# Editing an antibody Fv against a Lar-family protein

The target is a Lar-family restriction alleviation protein from Cytophagales.

Target sequence: MLELTTTKRVGRRQFHFKVQGTSFHDTIAEYDRLSFPDVPACGLCGSDNLDLASRVAQDKFKYTSVKCLNCRGDVTFGKTQKDEQTVFLRRKENGELDWQAWKKEDK

Starting Fv, numbered sequentially along each chain: VH: QVQLQESGPGLVKPSETLSLTCTVSGFSLTNAALHWVRQAPGKGLEWLGVIVGYDWDLYNTPFTSRLTISVDTSKNQFSLKLSSVTAADTAVYYCARQTLGPFDHWGQGTLVTVSS VL: EIVLTQSPDFQSVTPKEKVTITCRASQSISKRLHWYQQKPDQSPKLLIKHATTLQSGIPSRFSGSGSGTDFTLTINSLEAEDAATYYCQQHYDLPLTFGQGTKLEIK

A model of the two together, with the target as the first chain:
Amino acid sequence: MLELTTTKRVGRRQFHFKVQGTSFHDTIAEYDRLSFPDVPACGLCGSDNLDLASRVAQDKFKYTSVKCLNCRGDVTFGKTQKDEQTVFLRRKENGELDWQAWKKEDK
Amino acid sequence: QVQLQESGPGLVKPSETLSLTCTVSGFSLTNAALHWVRQAPGKGLEWLGVIVGYDWDLYNTPFTSRLTISVDTSKNQFSLKLSSVTAADTAVYYCARQTLGPFDHWGQGTLVTVSS
Amino acid sequence: EIVLTQSPDFQSVTPKEKVTITCRASQSISKRLHWYQQKPDQSPKLLIKHATTLQSGIPSRFSGSGSGTDFTLTINSLEAEDAATYYCQQHYDLPLTFGQGTKLEIK
């Protein structure tokens, strides 16, 4: 059993992840599933008061995001079509992170 | 090109509601962070509040009971309403757009005088 | 609430000289500090963002420095058009706050 620890910075917070595999290849493959960059600040208001968050929409759809605690804007994590365990932050067509304002209609 | 312009009455009577509109162009209101800032004559800048998108708003502590900020996306406008005004509310009022921290675009400002 | 204290309140300065204006925060705000210039009867104009980054279109004689609690705006060779009031502003926590202003006058 091999272990690799990595840190992702989300604003003024850090999150530590441990991945495990039965071989070097499998351990690196698990590490690659954390396919999102450090996020220094909110793309809407510029605050670094960011956190990881989860929610359930319409009582069934589960989402995770980087959430701004100052303005409640967020960037939702997506998954690749081939591998639902690989997570990335959604991007706009211009390549920037897809920050979205909080909307009252999103339950 | 980004533009913001304040409009509204220049004179408001004490105890009434001050109502201002900021008309915007050159950017989408959907995810914009939009602020009101005021400046009393000869004084410094005072942050009043923010609206982000059209559902999330927050006000500076002294104004939480009197201030409302709202967005009308069909008109490309956001508005300020300040109730129960007194002479202390006489100021130039600015609307401003925030981009990744700072206020990078400001309206020209409009003077509102509260007087009997 | 984060208080920003500028120094000096007022300064009369000879053209071509170097001018230094300071802003001190009541707590650490990292680099979440911005500088604005306001000429009489005009709206404020962004000069420096995030303590050190020059805004597009601003002359290179303007620069900013600092992190944490102590910040400086520098004008390396003052020009007559730089007569204005200068404000610092923090974007670390709500409510957003401004310094009291520094008025520069040209001799």
């Amino acid at each position: 059993m091999l272990e690799l620890t990595t840190t992702k910075r989300v604003g003024r917070r850090q999150f530590h992840f441990k991945v495990q595999g039965t071989s070097f290849h499998d351990t690196i493959a698990e590490y690659d599933r954390l396919s999102f960059p450090d996020v220094p600040a909110c793309g809407l208001c510029g605050s670094d008061n960011l956190d990881l968050a989860s929610r359930v929409a319409q009582d069934k759809f589960k989402y995770t995001s980087v959430k701004c605690l100052n303005c409640r804007g967020d960037v939702t994590f997506g998954k690749t079509q081939k591998d639902e365990q690989t997570v990335f932050l959604r991007r706009k067509e211009n390549g920037e992170l897809d920050w979205q304002a909080w909307k009252k209609e999103d339950k | 090109q980004v533009q913001l312009q304040e409009s509204g009455p220049g004179l408001v009577k004490p105890s009434e509601t001050l109502s201002l509109t900021c008309t915007v162009s050159g950017f989408s209101l959907t995810n914009a962070a939009l602020h009101w800032v005021r400046q009393a004559p000869g004084k410094g800048l005072e942050w009043l509040g923010v609206i982000v998108g059209y559902d999330w708003d927050l006000y500076n502590t002294p104004f939480t009971s009197r201030l409302t900020i709202s967005v009308d996306t069909s008109k490309n406008q956001f508005s300020l309403k300040l109730s129960s005004v007194t002479a202390a509310d006489t100021a130039v009022y600015y609307c401003a757009r925030q981009t990744l921290g700072p206020f990078d675009h400001w309206g020209q400002g409009t003077l509102v005088t509260v007087s009997s | 609430e984060i208080v920003l204290t500028q120094s000096p309140d007022f300064q009369s300065v000879t053209p071509k000289e170097k001018v230094t204006i300071t802003c001190r925060a009541s707590q650490s705000i990292s680099k979440r500090l911005h500088w604005y210039q306001q000429k009489p009867d005009q709206s404020p104009k962004l000069l420096i963002k995030h303590a050190t980054t020059l805004q597009s279109g601003i002359p290179s004689r303007f620069s900013g420095s600092g992190s944490g609690t102590d910040f400086t705006l520098t004008i390396n060779s003052l020009e007559a058009e730089d007569a204005a009031t200068y404000y610092c502003q923090q974007h670390y926590d709500l409510p957003l706050t401004f310094g009291q202003g520094t008025k520069l006058e040209i001799k």

Every structure and binding outcome here comes from computation rather than experiment.

## Round 1

If VL Arg32His and VL His91Ile were made, binding would be predicted to improve over the starting design.

VL Arg32 forms a salt bridge with target Asp48 and hydrogen-bonds to the target backbone at Pro40 and Gly46. The shorter histidine gives these up, but hydrogen-bonds to Asp48 and still packs against it. VL His91 rests on target Gly46, whereas isoleucine only grazes that region. These sparser contacts do not explain the gain. Both edits carry forward in the best design so far, the incumbent.

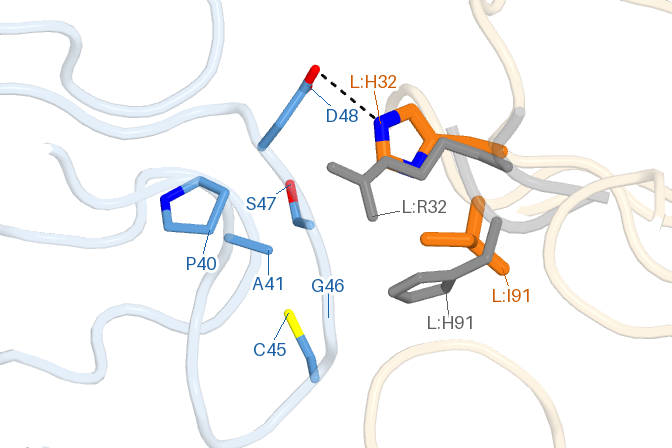
VL Arg32His and VL His91Ile near target Pro40, Gly46 and Asp48, with old side chains gray, new ones orange and target residues blue. The close-ups each come from a single predicted structure, whose polar contacts are dashed; the description keeps to bonds found in a majority of the models.

## Round 2

Carrying VH Gln98Asp and VL Tyr92Ser, the Fv is predicted to bind far worse than the incumbent.

The variant cannot be placed reliably, so its contacts are unknown. In the incumbent, VH Gln98 packs against target Cys45 and hydrogen-bonds to its backbone, while VL Tyr92 lies against target Arg12. Aspartate is shorter and lacks glutamine's amide donor, and serine has no ring, so either edit could be costly. Both are dropped.

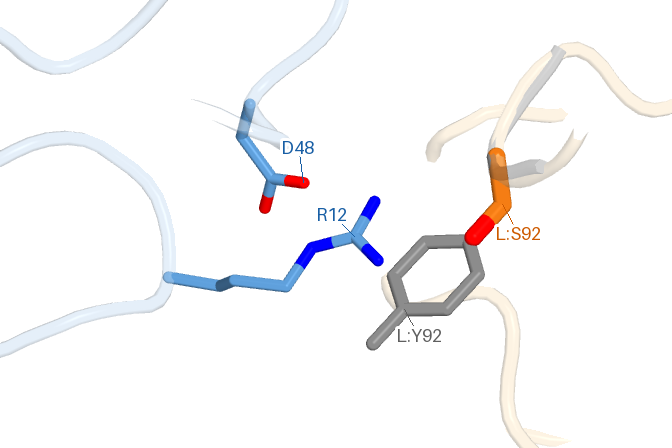
VL Tyr92Ser near target Arg12 and Asp48, with the variant laid onto the incumbent's pose.

## Round 3

Benchmarked against the incumbent, the variant with VH Asp55Met, VH Leu100Val and VL Tyr92Trp ranks far lower for predicted binding.

No dependable structure emerges. The incumbent's VH Asp55 lies along target Trp102, Lys103 and Lys104 and hydrogen-bonds to the Lys104 backbone. Methionine removes a negative charge that plausibly suits those lysines. The other edits reshape side chains touching target Gly43 and Arg12, so the cause is unresolved. The incumbent stays.

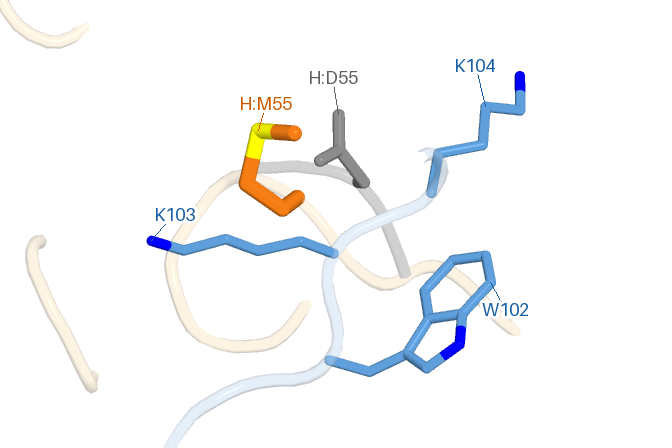
VH Asp55Met beside target Trp102, Lys103 and Lys104.

## Round 4

Following VH Trp56Phe, VL Tyr92Gly and VL Leu94Phe, the modelled complex shows severely impaired binding.

Its geometry is too uncertain to read. In the incumbent, VH Trp56 sits against target Cys71, Arg72 and Trp102, and VL Leu94 against target Asn70. The VL Tyr92 backbone hydrogen-bonds to target Arg12 and Asn70, and glycine might loosen that backbone as well as remove the ring. None of the edits is kept.

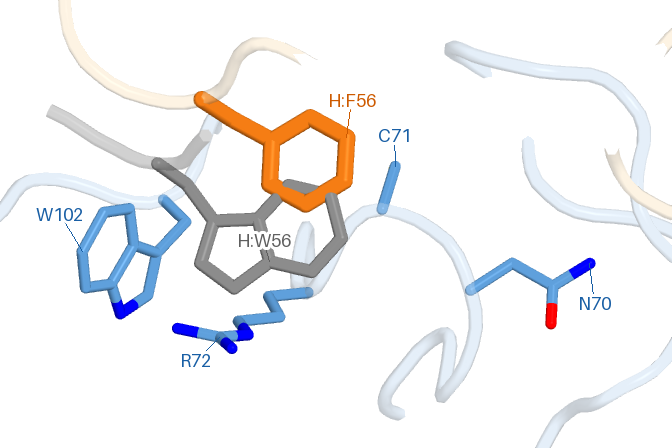
VH Trp56Phe among target Asn70, Cys71, Arg72 and Trp102.

## Round 5

Relative to the incumbent, VH Leu100Phe, VL His32Arg and VL Tyr92Trp greatly weaken the predicted association.

Again there is no trustworthy pose, and the incumbent stands. Arginine restores the starting residue near target Asp48, while the aromatic edits add bulk at positions facing target Gly43 and Arg12. Rounds 2 to 5 all replace VL Tyr92, which suggests that it matters, although none changes it alone.

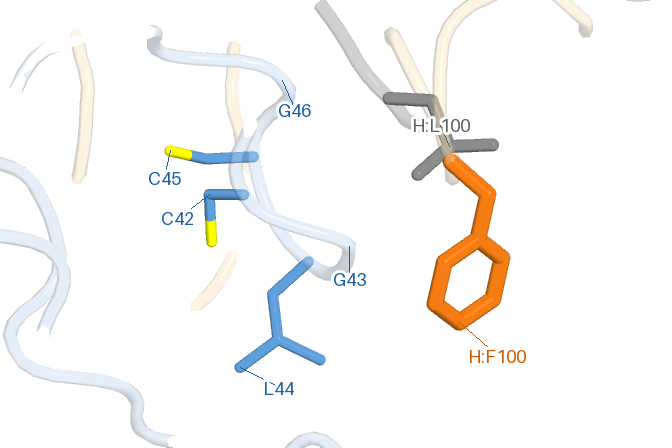
VH Leu100Phe beside the target loop from Cys42 to Gly46.

## Round 6

With VH Tyr54Glu, VH Trp56Tyr and VL His32Tyr, predicted binding improves.

VH Tyr56 keeps tryptophan's packing against target Cys71, Arg72 and Trp102. VL Tyr32, like histidine, touches and hydrogen-bonds to target Asp48. VH position 54 makes no stable contact before or after, though glutamate might complement the target's lysine-rich tail at a distance. The contacts single out no edit, and all three enter the incumbent.

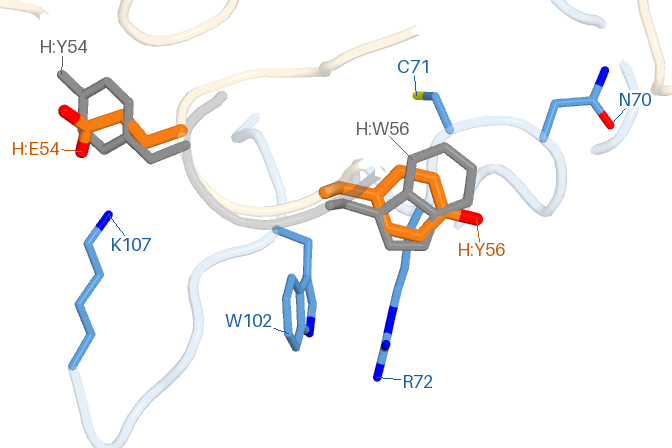
VH Trp56Tyr and VH Tyr54Glu with target Cys71, Arg72, Trp102 and Lys107.

## Round 7

If VH Ala33Val were made, binding would be expected to strengthen.

Alanine makes no lasting contact, but valine reaches target Leu44 and Cys45. Its two extra methyl groups probably fill space beside these nonpolar residues. Nearby, VH Asn31 stops packing against target Leu44, and VH Leu100 gains a backbone-to-backbone hydrogen bond with that residue. This lone edit earns the credit and joins the incumbent.

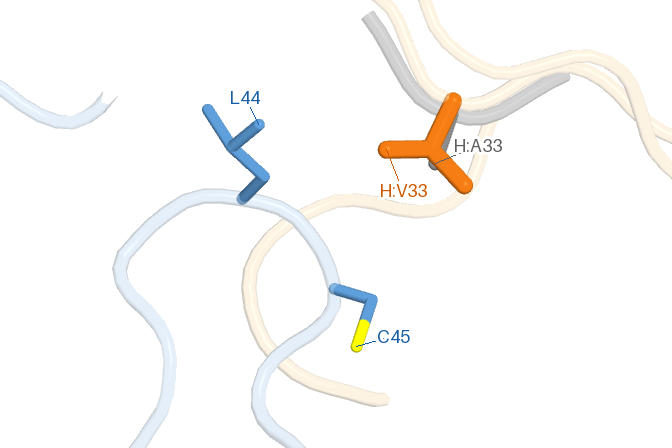
VH Ala33Val beside target Leu44 and Cys45.

## Round 8

Carrying VH Gly101Ala and VL Ile91Val, the Fv is expected to bind far worse than the incumbent.

VH Ala101 retains glycine's backbone hydrogen bond to target Cys45, but the bond between VH Leu100 and target Leu44 disappears. VL Val91 loses isoleucine's faint contacts with target Cys45 and Gly46. Alanine's methyl group may disturb the close fit of the backbones, though the VL edit could contribute. Neither is kept.

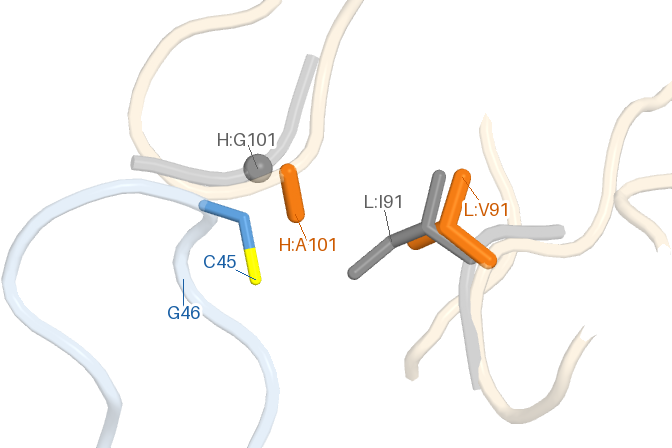
VH Gly101Ala and VL Ile91Val near target Cys45 and Gly46.

## Round 9

Benchmarked against the incumbent, the variant with VH Thr30Phe and VL Tyr32Leu ranks about equally for predicted binding.

VH position 30 only brushes the target with either side chain. VL Leu32 still packs against target Asp48 but cannot make tyrosine's hydrogen bond. That bond may therefore be dispensable, unless the phenylalanine compensates. The incumbent is unchanged.

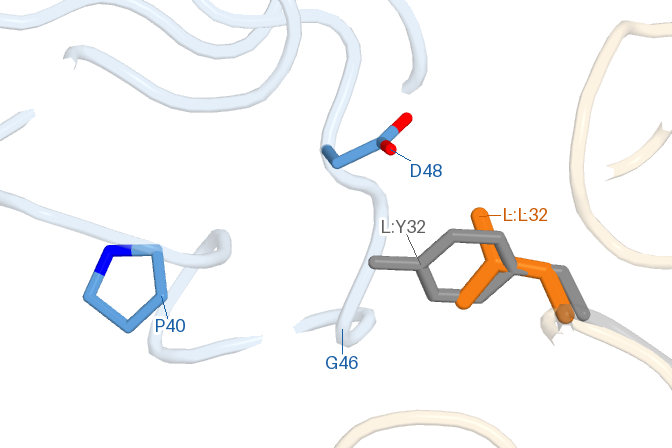
VL Tyr32Leu near target Pro40, Gly46 and Asp48.

## Round 10

Following VH Tyr56Gln and VH Gly101Ala, the complex shows much poorer computed binding.

Glutamine only skims target Arg72 and Trp102, where the ring packed, and loses target Cys71. This time VH Ala101 loses the hydrogen bond to target Cys45, and VH Asp55 loses its bond to target Lys104. A new salt bridge from VH Asp57 to target Arg72 apparently cannot compensate. Both edits are dropped.

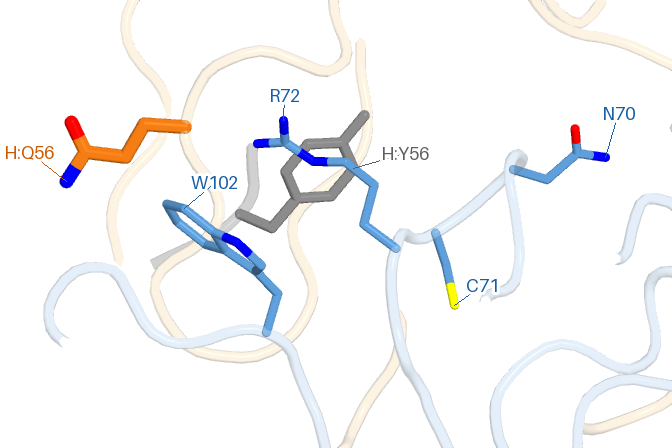
VH Tyr56Gln among target Asn70, Cys71, Arg72 and Trp102.

## Round 11

Relative to the incumbent, VH Val33Ser weakens the modelled association.

Small, polar serine hardly reaches target Leu44 and Cys45, and VH Leu100 loses its backbone bond to that leucine. VH Tyr56 gains a hydrogen bond to the target's Asn70 backbone, but the result largely reverses Round 7, supporting a need for nonpolar packing here. Valine stays.

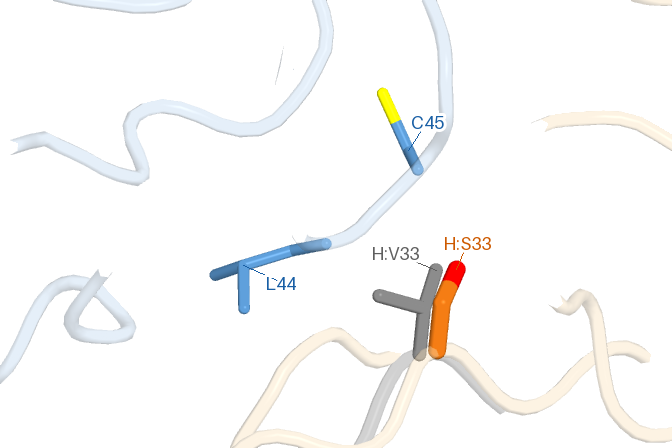
VH Val33Ser beside target Leu44 and Cys45.

## Round 12

With VH Asn31Tyr and VH Val33Tyr, predicted binding weakens sharply.

The variant has no reliable placement. In the incumbent, VH Asn31 touches target Gln100 and hydrogen-bonds to the backbone of target Ala101, while VH Val33 already meets the target surface. Two large rings may overcrowd this space, but neither is tested alone. The incumbent stands.

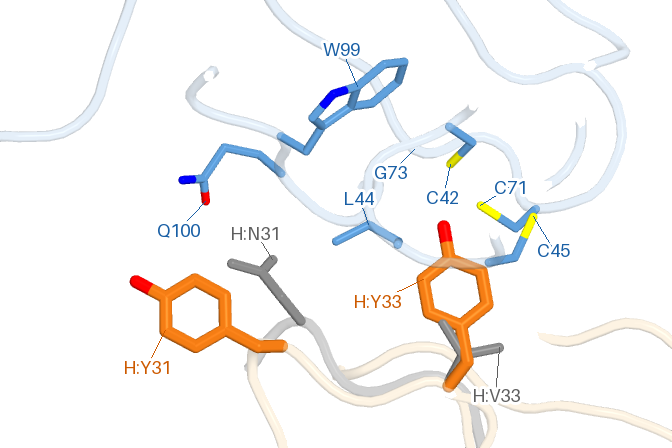
VH Asn31Tyr and VH Val33Tyr near target Leu44, Cys45, Trp99 and Gln100, with the variant laid onto the incumbent's pose.

## Round 13

If VH Tyr56Asp, VL Tyr32His and VL Tyr92Glu were made, binding would be predicted to suffer greatly.

Two salt bridges appear, from VH Asp56 to target Arg72 and from VL Glu92 to target Arg12. However, packing against target Cys71 and Arg12 is lost. VL Glu92 also brings a like charge close to target Asp48, which VL His32 touches without a hydrogen bond. Lost packing and repulsion plausibly outweigh the new charge pairs, and the edits are discarded.

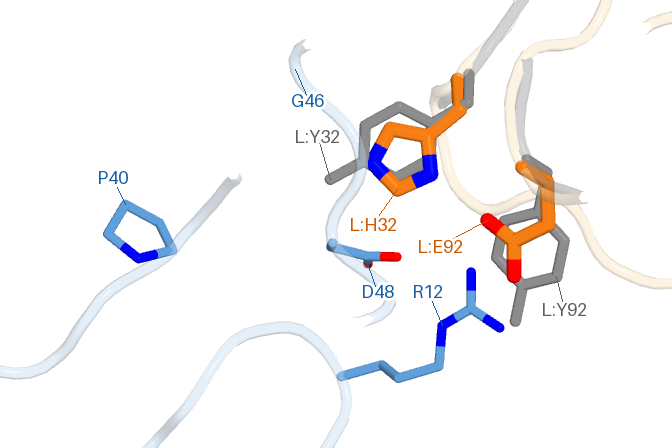
VL Tyr92Glu and VL Tyr32His near target Arg12, Pro40, Gly46 and Asp48.

## Round 14

Carrying VH Val52Leu, the Fv is predicted to bind worse than the incumbent.

Leucine keeps valine's contact with target Cys71 and adds target Leu44 and Ala101, while VH Leu58 and VL Ile91 also gain contacts. Yet VH Asp55 loses its packing against target Trp102 and Lys103 and its hydrogen bond to target Lys104. The extra bulk may shift CDR-H2 away from the target's tail, costing more than it adds. Valine stays.

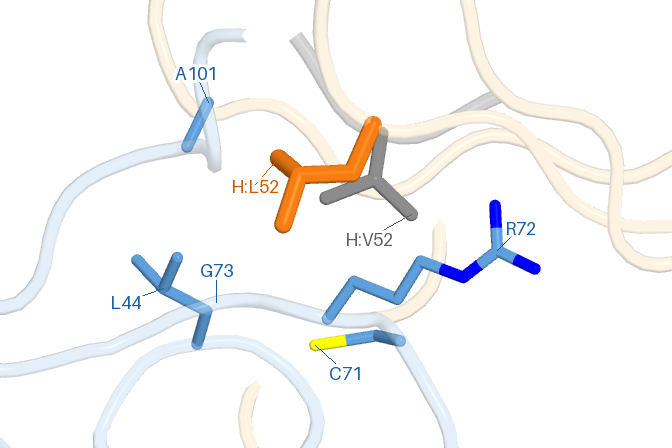
VH Val52Leu among target Leu44, Cys71, Arg72 and Ala101.

## Round 15

Benchmarked against the incumbent, the VH Leu100Ala variant ranks about the same for predicted binding.

Alanine gives up leucine's packing against target Gly43 but preserves the backbone hydrogen bond with target Leu44. This position therefore seems to contribute mainly through its backbone. The incumbent is retained.

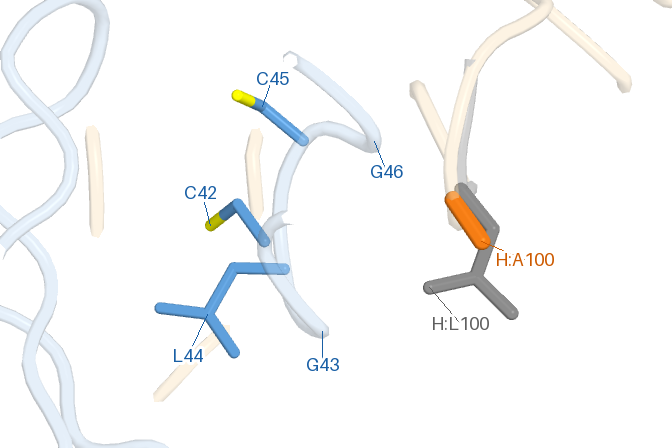
VH Leu100Ala beside the target loop from Cys42 to Gly46.

## What this target wants

The best design is the Round 7 variant, which has a confidently modelled interface and is predicted to bind far better than the start. Its net edits are VH Ala33Val, Tyr54Glu and Trp56Tyr, with VL Arg32Tyr and His91Ile.

Final sequence: VH: QVQLQESGPGLVKPSETLSLTCTVSGFSLTNAVLHWVRQAPGKGLEWLGVIVGEDYDLYNTPFTSRLTISVDTSKNQFSLKLSSVTAADTAVYYCARQTLGPFDHWGQGTLVTVSS VL: EIVLTQSPDFQSVTPKEKVTITCRASQSISKYLHWYQQKPDQSPKLLIKHATTLQSGIPSRFSGSGSGTDFTLTINSLEAEDAATYYCQQIYDLPLTFGQGTKLEIK

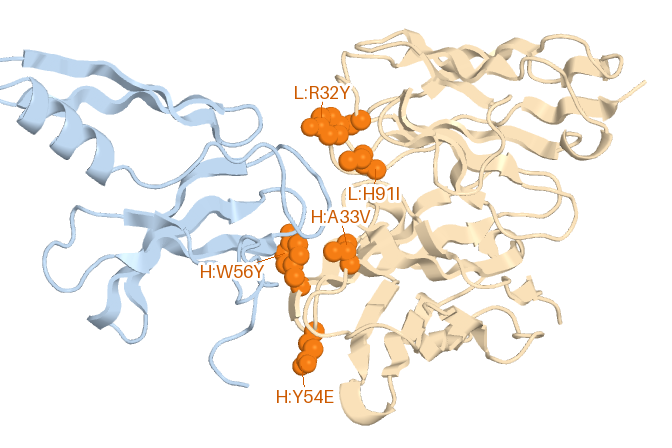
The whole final complex, with the target pale blue, the binder pale orange and side chains that differ from the start as orange spheres.

At target Leu44 and Cys45, the predictions favor compact nonpolar packing and close backbone pairing. Valine at VH 33 has the clearest support, outranking both alanine and serine. VH Gln98 and the backbones of VH Leu100 and Gly101 supply the hydrogen bonds, and the leucine side chain appears optional.

Around target Cys71, Arg72 and the tail, they favor valine at VH 52 and an aromatic ring at VH 56, with VH Asn31 and Asp55 bonding to the target backbone. That aspartate also forms a salt bridge with target Lys107. VL Tyr92 and Asp93 offer a ring and a negative charge to target Arg12, VL Leu94 meets target Asn70, and VL 32 packs against target Asp48, apparently as either tyrosine or leucine.

The predictions disfavor serine at VH 33 and leucine at VH 52. Less certainly, because the edits come in groups, they disfavor replacing VL Tyr92 or VH Gly101, removing the ring at VH 56, and placing large rings at VH 31 and 33. Added contacts and salt bridges do not ensure better predicted binding when existing ones are lost.